Mutations in a minibinder against a Bacteroidota LprI-like protein

The binder covered a largely hydrophobic surface on its target, a lysozyme inhibitor LprI-like N-terminal domain-containing protein from Bacteroidota. This surface comprised a leucine-rich N-terminal helix, the loop after it, and an adjoining helical patch where isoleucines lay among polar and charged residues.

Target sequence: MNKIILSLLLTFSINCFSQTQAEINQKAYDIYDKADKNLNTVYQQILIKYKSDKLFVENLKKSQRIWITFRDAEMDMKYPNYPNYYYGSIQPTCRAIYLTELTESRIKNLTIWLNGIEEGDVCSGSVKTN

Starting sequence of the 92-residue minibinder: MSDANLEVLAMYEQNQFGDLAQQYIAVYAEADAEGETPETAARLRDLNQQMRRVIQRYLRVLRQIKNPTEEDRRMIAFLEIYLRAIQEALAQ

This is the structural model for those sequences.
């Protein structure tokens, strides 16, 4: 059994062991940074496309400010400020993953205003029709 | 969870597995050169228990990837074979 286990490990590439936890954490935050930049792009595109609808623009700005507060509250809810020993070295990766999930959900919702909605939808509201 | 984030979690599990693998190789080399003792046998068994747990987590992450790469598929196949070998070793 142990000879078989050793043989399998020796055929496994040692190059798989080159990454540090710090590098993994950085990759997770790069993914979040891209999602955050994408959200900002979507938000700015909606502001441009809807600039003539002042009431919508005011409500969008308010909604976005509240969403940022909600995002930060969600982060504190999932990852409370427990003592330092409570979390492992993977914790920055875990935080970045949840930030990305919250941000991608917001992008999906806001993208409705860019894509528009089919004409005749009685619930279209402020969304421009195609 | 996005495939990109699943790949990051897979990188974490790969690091955990690699660390345990290096320890296993070192302990096995000690036992091979000097003869197995009850202590080295216990160390190898403990490392196998730890590797089993990491492999199970690693497989759980990889199997969630919606569009796995060829490297992901090769890793899954390897980990499944390795898991069976560890389970047999631990059953003794």
């Amino acid at each position: 059994m142990n000879k078989i286990i050793l043989s399998l490990l020796l055929t496994f590439s040692i190059n798989c062991f080159s990454q540090t936890q710090a590098e993994i954490n950085q990759k997770a935050y790069d993914i979040y940074d891209k999602a955050d930049k994408n959200l900002n792009t979507v938000y700015q595109q909606i502001l441009i496309k809807y600039k003539s609808d002042k009431l919508f623009v005011e409500n969008l700005k308010k909604s976005q400010r509240i969403w940022i507060t909600f995002r930060d509250a969600e982060m504190d809810m999932k990852y409370p400020n427990y003592p330092n020993y409570y979390y492992g070295s993977i914790q920055p990766t875990c935080r970045a993953i949840y930030l990305t999930e919250l941000t991608e959900s917001r992008i999906k919702n806001l993208t409705i205003w860019l894509n528009g909605i089919e004409e005749g939808d009685v619930c279209s509201g402020s969304v421009k029709t195609n | 969870m996005s495939d990109a984030n699943l790949e990051v979690l897979a990188m974490y599990e790969q690091n955990q597995f690699g660390d345990l693998a290096q320890q296993y190789i070192a302990v096995y080399a000690e036992a091979d050169a000097e003869g197995e003792t009850p202590e080295t046998a216990a160390r190898l068994r403990d490392l196998n228990q730890q590797m089993r747990r990491v492999i199970q987590r690693y497989l759980r992450v990889l199997r969630q990837i919606k569009n796995p790469t060829e490297e992901d598929r090769r890793m899954i196949a390897f980990l499944e074979i390795y898991l069976r070998a560890i389970q047999e070793a631990l059953a003794q």

In the starting complex, binder residues from M1 to Y12 lay across the helical patch, which included target I24, K27, I31, I90 and I97. Binder Q14 and N15 met the loop, while the later part of binder helix 1 joined helix 3 in holding the target's N-terminal helix. All structures described here were computed models, and all binding outcomes were predictions drawn from them rather than measurements. Each candidate was built on and compared with the baseline, the best design up to that point.

Our calculations indicated that N15G, in binder helix 1, was neutral toward complex formation. The asparagine had hydrogen-bonded to the backbone of target Q19, whereas glycine only grazed target S18. Binder M11 and Q14 lost their respective contacts with target I24 and C16, and binder N5 gained one with target I31. The hydrogen bond appeared dispensable, and the starting design remained the baseline.

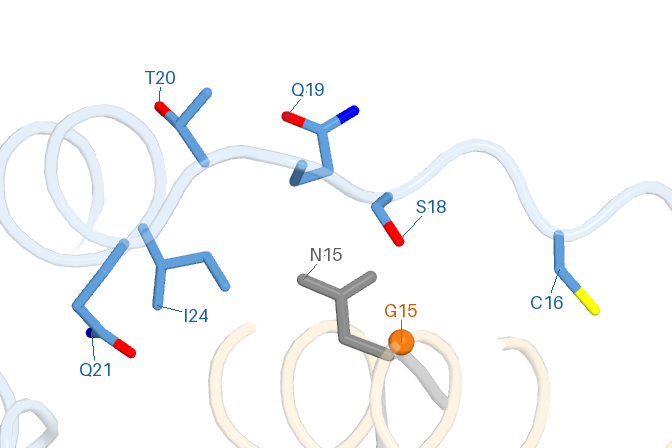
N15G beside target S18, Q19 and T20, with the old side chain in gray, the new residue in orange and target residues in blue. Here and below, any dashes link polar atoms that lie close in one sampled model; the discussion ignores those that don't recur across predictions.

Predicted binding by the Y28D variant resembled that of the baseline. The tyrosine, late in helix 1, had rested against target N2, K3 and L6, while the shorter aspartate made only glancing contact with target N2 and L6. The ring therefore seemed to contribute little despite the surface it covered. The mutation was not kept.

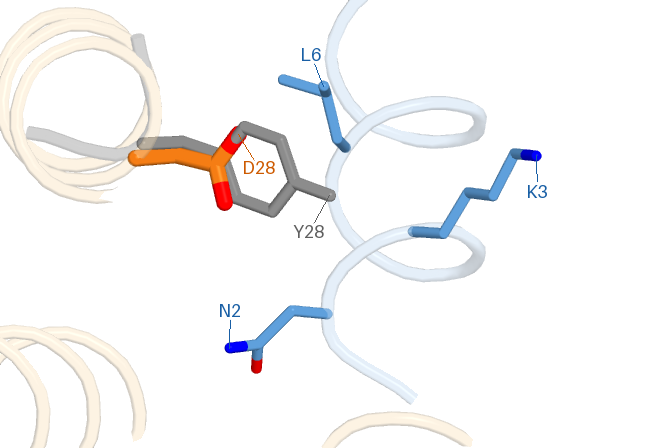
Y28D with target N2, K3 and L6.

The F17E mutation in helix 1 sharply reduced predicted affinity and was discarded. Binder F17 had nestled against target L9 and F12, but the glutamate variant could not be placed reliably on the target, so its contacts were unknown. A likely explanation was that a carboxylate, which is costly to remove from water, could not replace an aromatic ring against these nonpolar side chains.

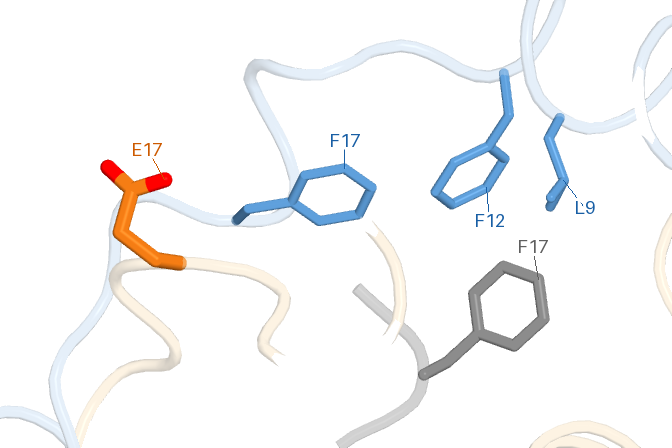
F17E laid onto the earlier design's pose, with target L9, F12 and F17.

Given Y28W in helix 1 and L44Y in helix 2, modelled binding stayed level. Tryptophan retained the contact with target L6 but not those with target N2 and K3. Binder L44 had brushed target N2, and its replacement found no consistent partner. The larger side chains together offered no evident advantage, and neither was carried forward.

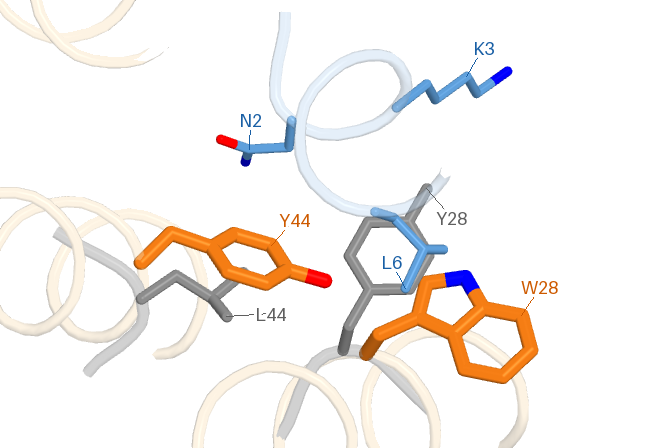
Y28W and L44Y near target N2, K3 and L6.

If G18A were made, binding would be expected to stay much the same. This helix 1 glycine had no persistent contact with the target, and the added methyl group only just reached target F12. Alanine generally suits a helix better than glycine, but no benefit emerged here and the baseline stood.

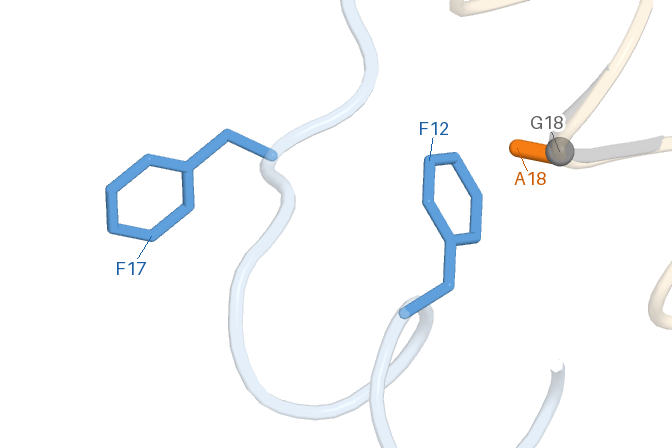
G18A with target F12 and F17.

In the calculations, I25M neither favored nor disfavored complex formation. The helix 1 isoleucine had sat against target L6, L9 and L10, and methionine held on to L6 and L10 only. Another nonpolar side chain of similar size was apparently adequate for this leucine cluster. The baseline kept I25.

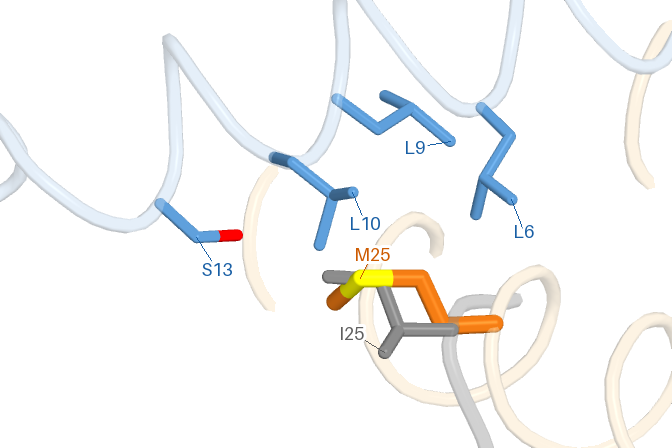
I25M among target L6, L9, L10 and S13.

The L44F variant roughly matched the baseline in predicted binding. Phenylalanine turned the faint contact between this helix 2 position and target N2 into a fuller one. A nonpolar ring probably had little to gain from a polar asparagine at the end of the target helix, and the candidate was set aside.

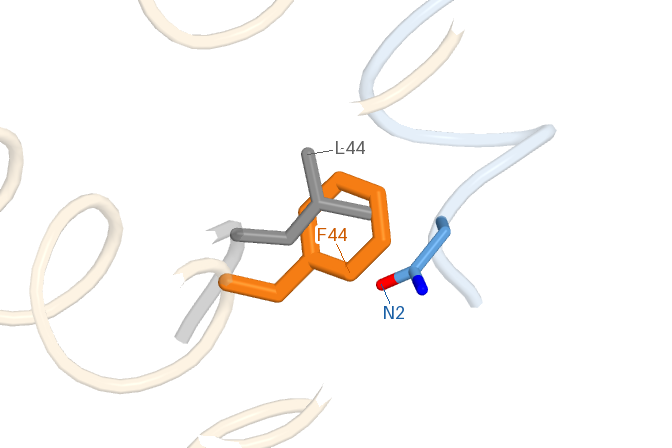
L44F next to target N2.

The paired mutations M1P and S2N, in the binder's N-terminal loop, enhanced predicted affinity. Proline lay against target I97, as methionine had. Serine had scarcely reached target E104, whereas the longer asparagine formed a hydrogen bond with it, and binder N5 gained contact with target I31. The new bond and a stiffer terminus were both plausible causes, but neither mutation was tested alone. This candidate became the baseline.

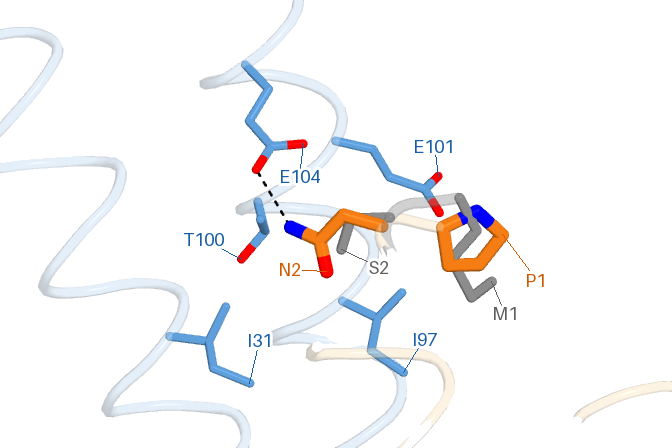
M1P and S2N with target I31, I97 and E104.

With A4T and M11E in helix 1, computed binding dropped. Threonine preserved the alanine's contact with target I31. Methionine had lain along target I24 and K27, while glutamate stayed against K27, forming a salt bridge with it, but left I24. Binder N5 also lost target I31. The charge pair may not have repaid the lost nonpolar contact, or the branched threonine may have disturbed the helix. The two effects could not be separated, and both mutations were rejected.

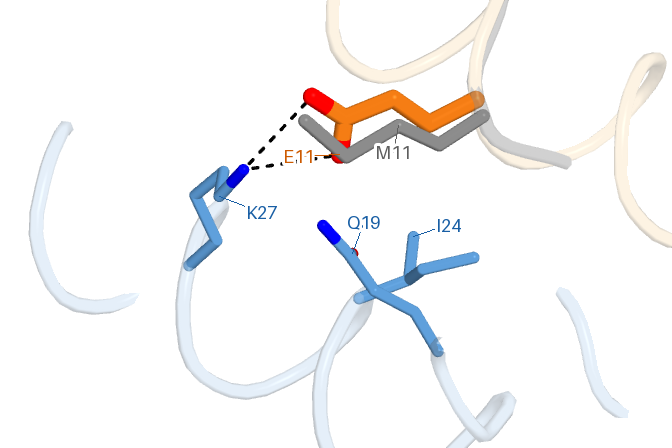
M11E with target Q19, I24 and K27.

Were Q14H and E36M introduced together, the models suggested, binding would probably be unaffected. In helix 1, glutamine had skimmed target F12, C16 and F17, and histidine settled more firmly on C16. In a binder loop, E36 had leaned on target M1, whereas methionine only grazed target N2. These shifts may have offset each other or simply mattered little, and the baseline was unchanged.

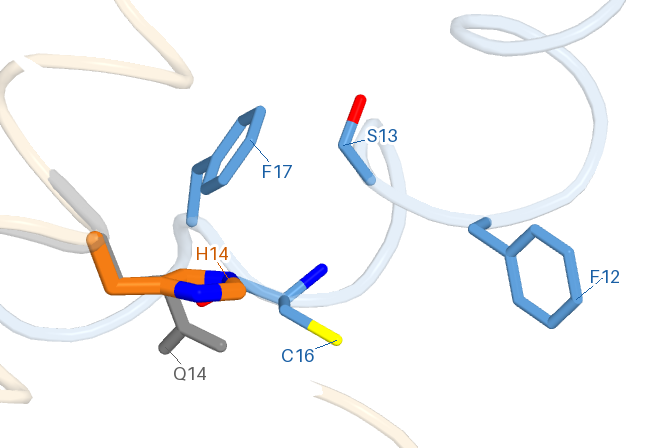
Q14H with target F12, S13, C16 and F17.

Our calculations indicated that Y12R in helix 1, combined with I86L in helix 3, disfavored complex formation. Arginine still met target I90 and leucine still met target I5, so the direct contacts did not explain the result. Elsewhere, binder I25 lost target L10 and binder M51 lost target L9. A charge beside target I90 or a looser hold on the N-terminal helix could have been responsible. Neither mutation was retained.

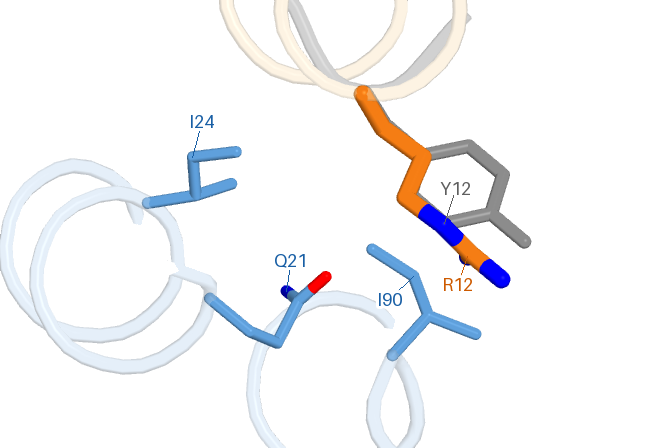
Y12R with target Q21, I24 and I90.

Modelled binding by the Y58W variant was comparable to that of the baseline. The helix 2 tyrosine had made no lasting contact with the target, while the larger tryptophan reached target F12. Binder Q14 also gained a hydrogen bond to the backbone of target F17. The contacts did not reveal why these additions brought no advantage, and the mutation was not adopted.

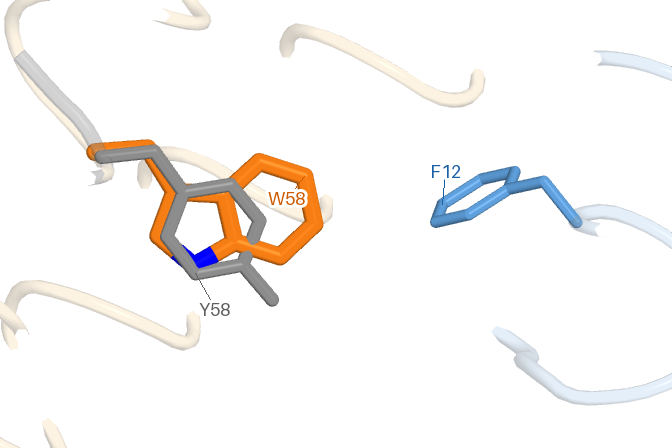
Y58W beside target F12.

The helix 1 mutations V8L and Y12I together greatly reduced predicted affinity. Valine had lightly touched target I24, K27, A28, I31 and T93, whereas leucine pressed against target A28, I31 and I97. Isoleucine kept the tyrosine's contact with target I90 and added target T93. However, binder P1 and N5 both lost target I97, and N5 lost target I31 as well. The new side chains may have displaced the start of the binder from the helical patch, and the pair was discarded.

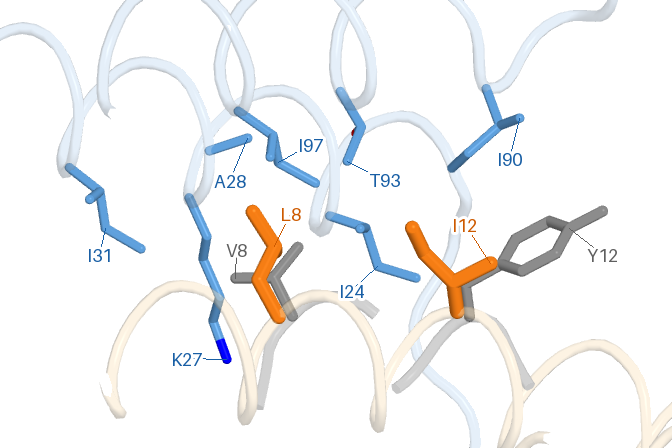
V8L and Y12I with target A28, I31, I90, T93 and I97.

Given V8L alone, predicted binding fell, though less steeply than with the pair. Leucine replaced the valine's light contacts with closer ones to target I24, K27 and A28, but binder A4 lost target I31 and binder M11 lost target K27. This suggested that position 8 had little spare room, so that extra bulk pushed its neighbors off the target. It also implied that Y12I had added to the preceding loss. The baseline kept V8.

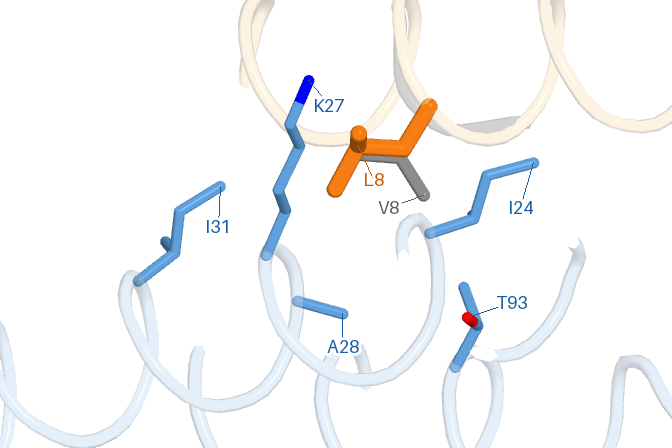
V8L among target I24, K27, A28, I31 and T93.

If P1I were made, binding would be expected to hold steady. Isoleucine at the binder's N-terminus rested on target I97 just as proline did, which suggested that a nonpolar contact sufficed without the rigid ring. Proline stayed in the baseline.

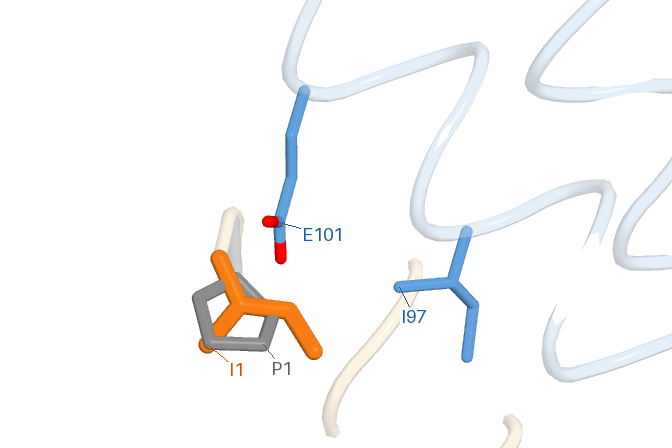
P1I with target I97 and E101.

The calculations indicated that Y82L, in helix 3, favored complex formation. In the baseline the tyrosine lay against target L8 alone, whereas leucine engaged target I5, L8 and L9, and binder Q14 gained firmer contact with target F12. A compact side chain without a hydroxyl probably fitted this aliphatic face better. Tyrosine had reached the same residues in the starting complex, so the quality of the fit may have mattered more than its reach. This candidate became the baseline.

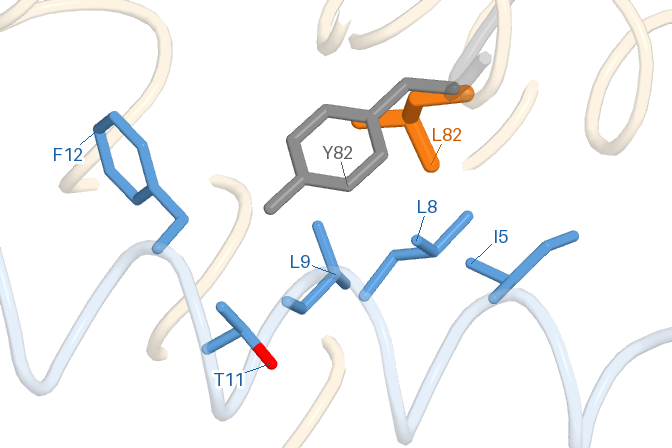
Y82L with target I5, L8, L9, T11 and F12.

Predicted binding by the variant carrying P1M and N5S resembled that of the new baseline. Methionine took over the proline's contact with target I97. Early in helix 1, the shorter serine kept target I97 but gave up the asparagine's contact with target I31. That contact appeared nonessential in this setting, and neither mutation was kept.

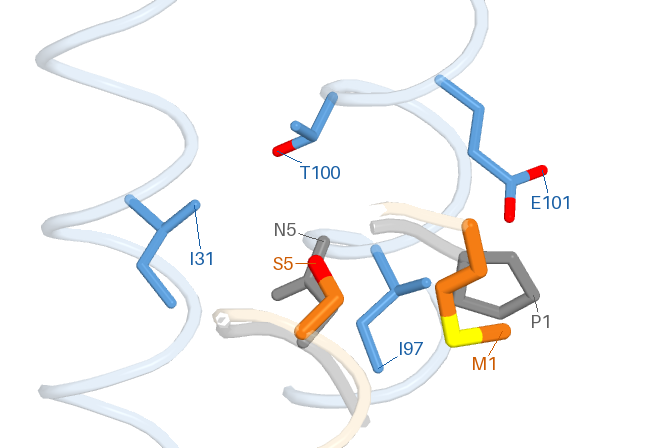
P1M and N5S with target I31, I97, T100 and E101.

The Y12Q mutation in helix 1 lowered predicted affinity and was rejected. Tyrosine had lain against target Q21 and I90, while glutamine hydrogen-bonded to Q21 and still touched I90. Binder V8 gained contact with target A28, but binder P1 lost target I97 and binder N5 lost target I31. The hydrogen bond apparently could not replace the broad aromatic ring, which may have helped to seat this end of the helix.

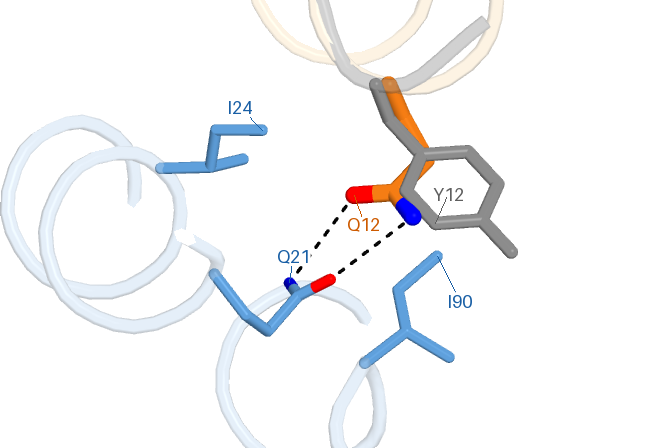
Y12Q with target Q21, I24 and I90.

The best design overall carried M1P, S2N and Y82L. It was predicted to bind far better than the starting design, and its interface was modelled with confidence.

Final sequence: PNDANLEVLAMYEQNQFGDLAQQYIAVYAEADAEGETPETAARLRDLNQQMRRVIQRYLRVLRQIKNPTEEDRRMIAFLEILLRAIQEALAQ

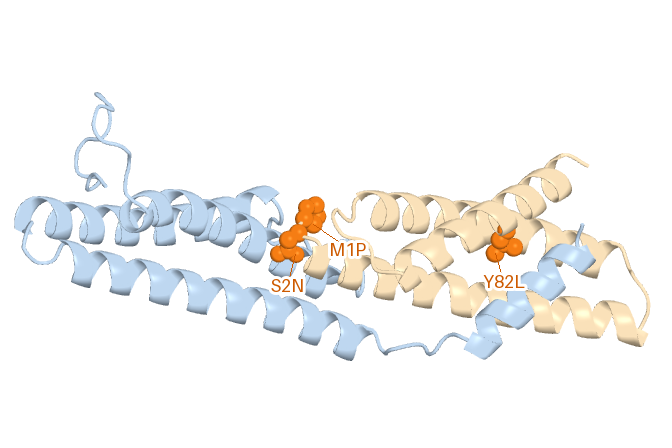
The whole final complex, with the target in pale blue, the binder in pale orange and the side chains changed by M1P, S2N and Y82L as orange spheres.

Taken together, the predictions favored a binder that enclosed the target's N-terminal helix in well-fitted nonpolar side chains. The clearest preferences were phenylalanine over glutamate at binder position 17, against target L9 and F12, and leucine over tyrosine at position 82, against target I5, L8 and L9. Position 25 accepted isoleucine or methionine. Binder A21, Y24, M51, M75, F78 and I81 also lined this helix, although their importance was not tested.

On the helical patch, the predictions favored a compact valine at binder position 8 and tyrosine at position 12, where every candidate carrying a replacement fared worse. Proline, isoleucine and methionine all appeared acceptable at position 1 against target I97, which pointed indirectly to the value of an asparagine at position 2 hydrogen-bonding to target E104. The models argued against a negative charge at position 17, added bulk at position 8, loss of the ring at position 12, and A4T combined with M11E. They were largely indifferent to the changes tried at positions 14, 15, 18, 28, 36, 44 and 58, and they favored preserving the nonpolar fit over adding polar contacts at its expense.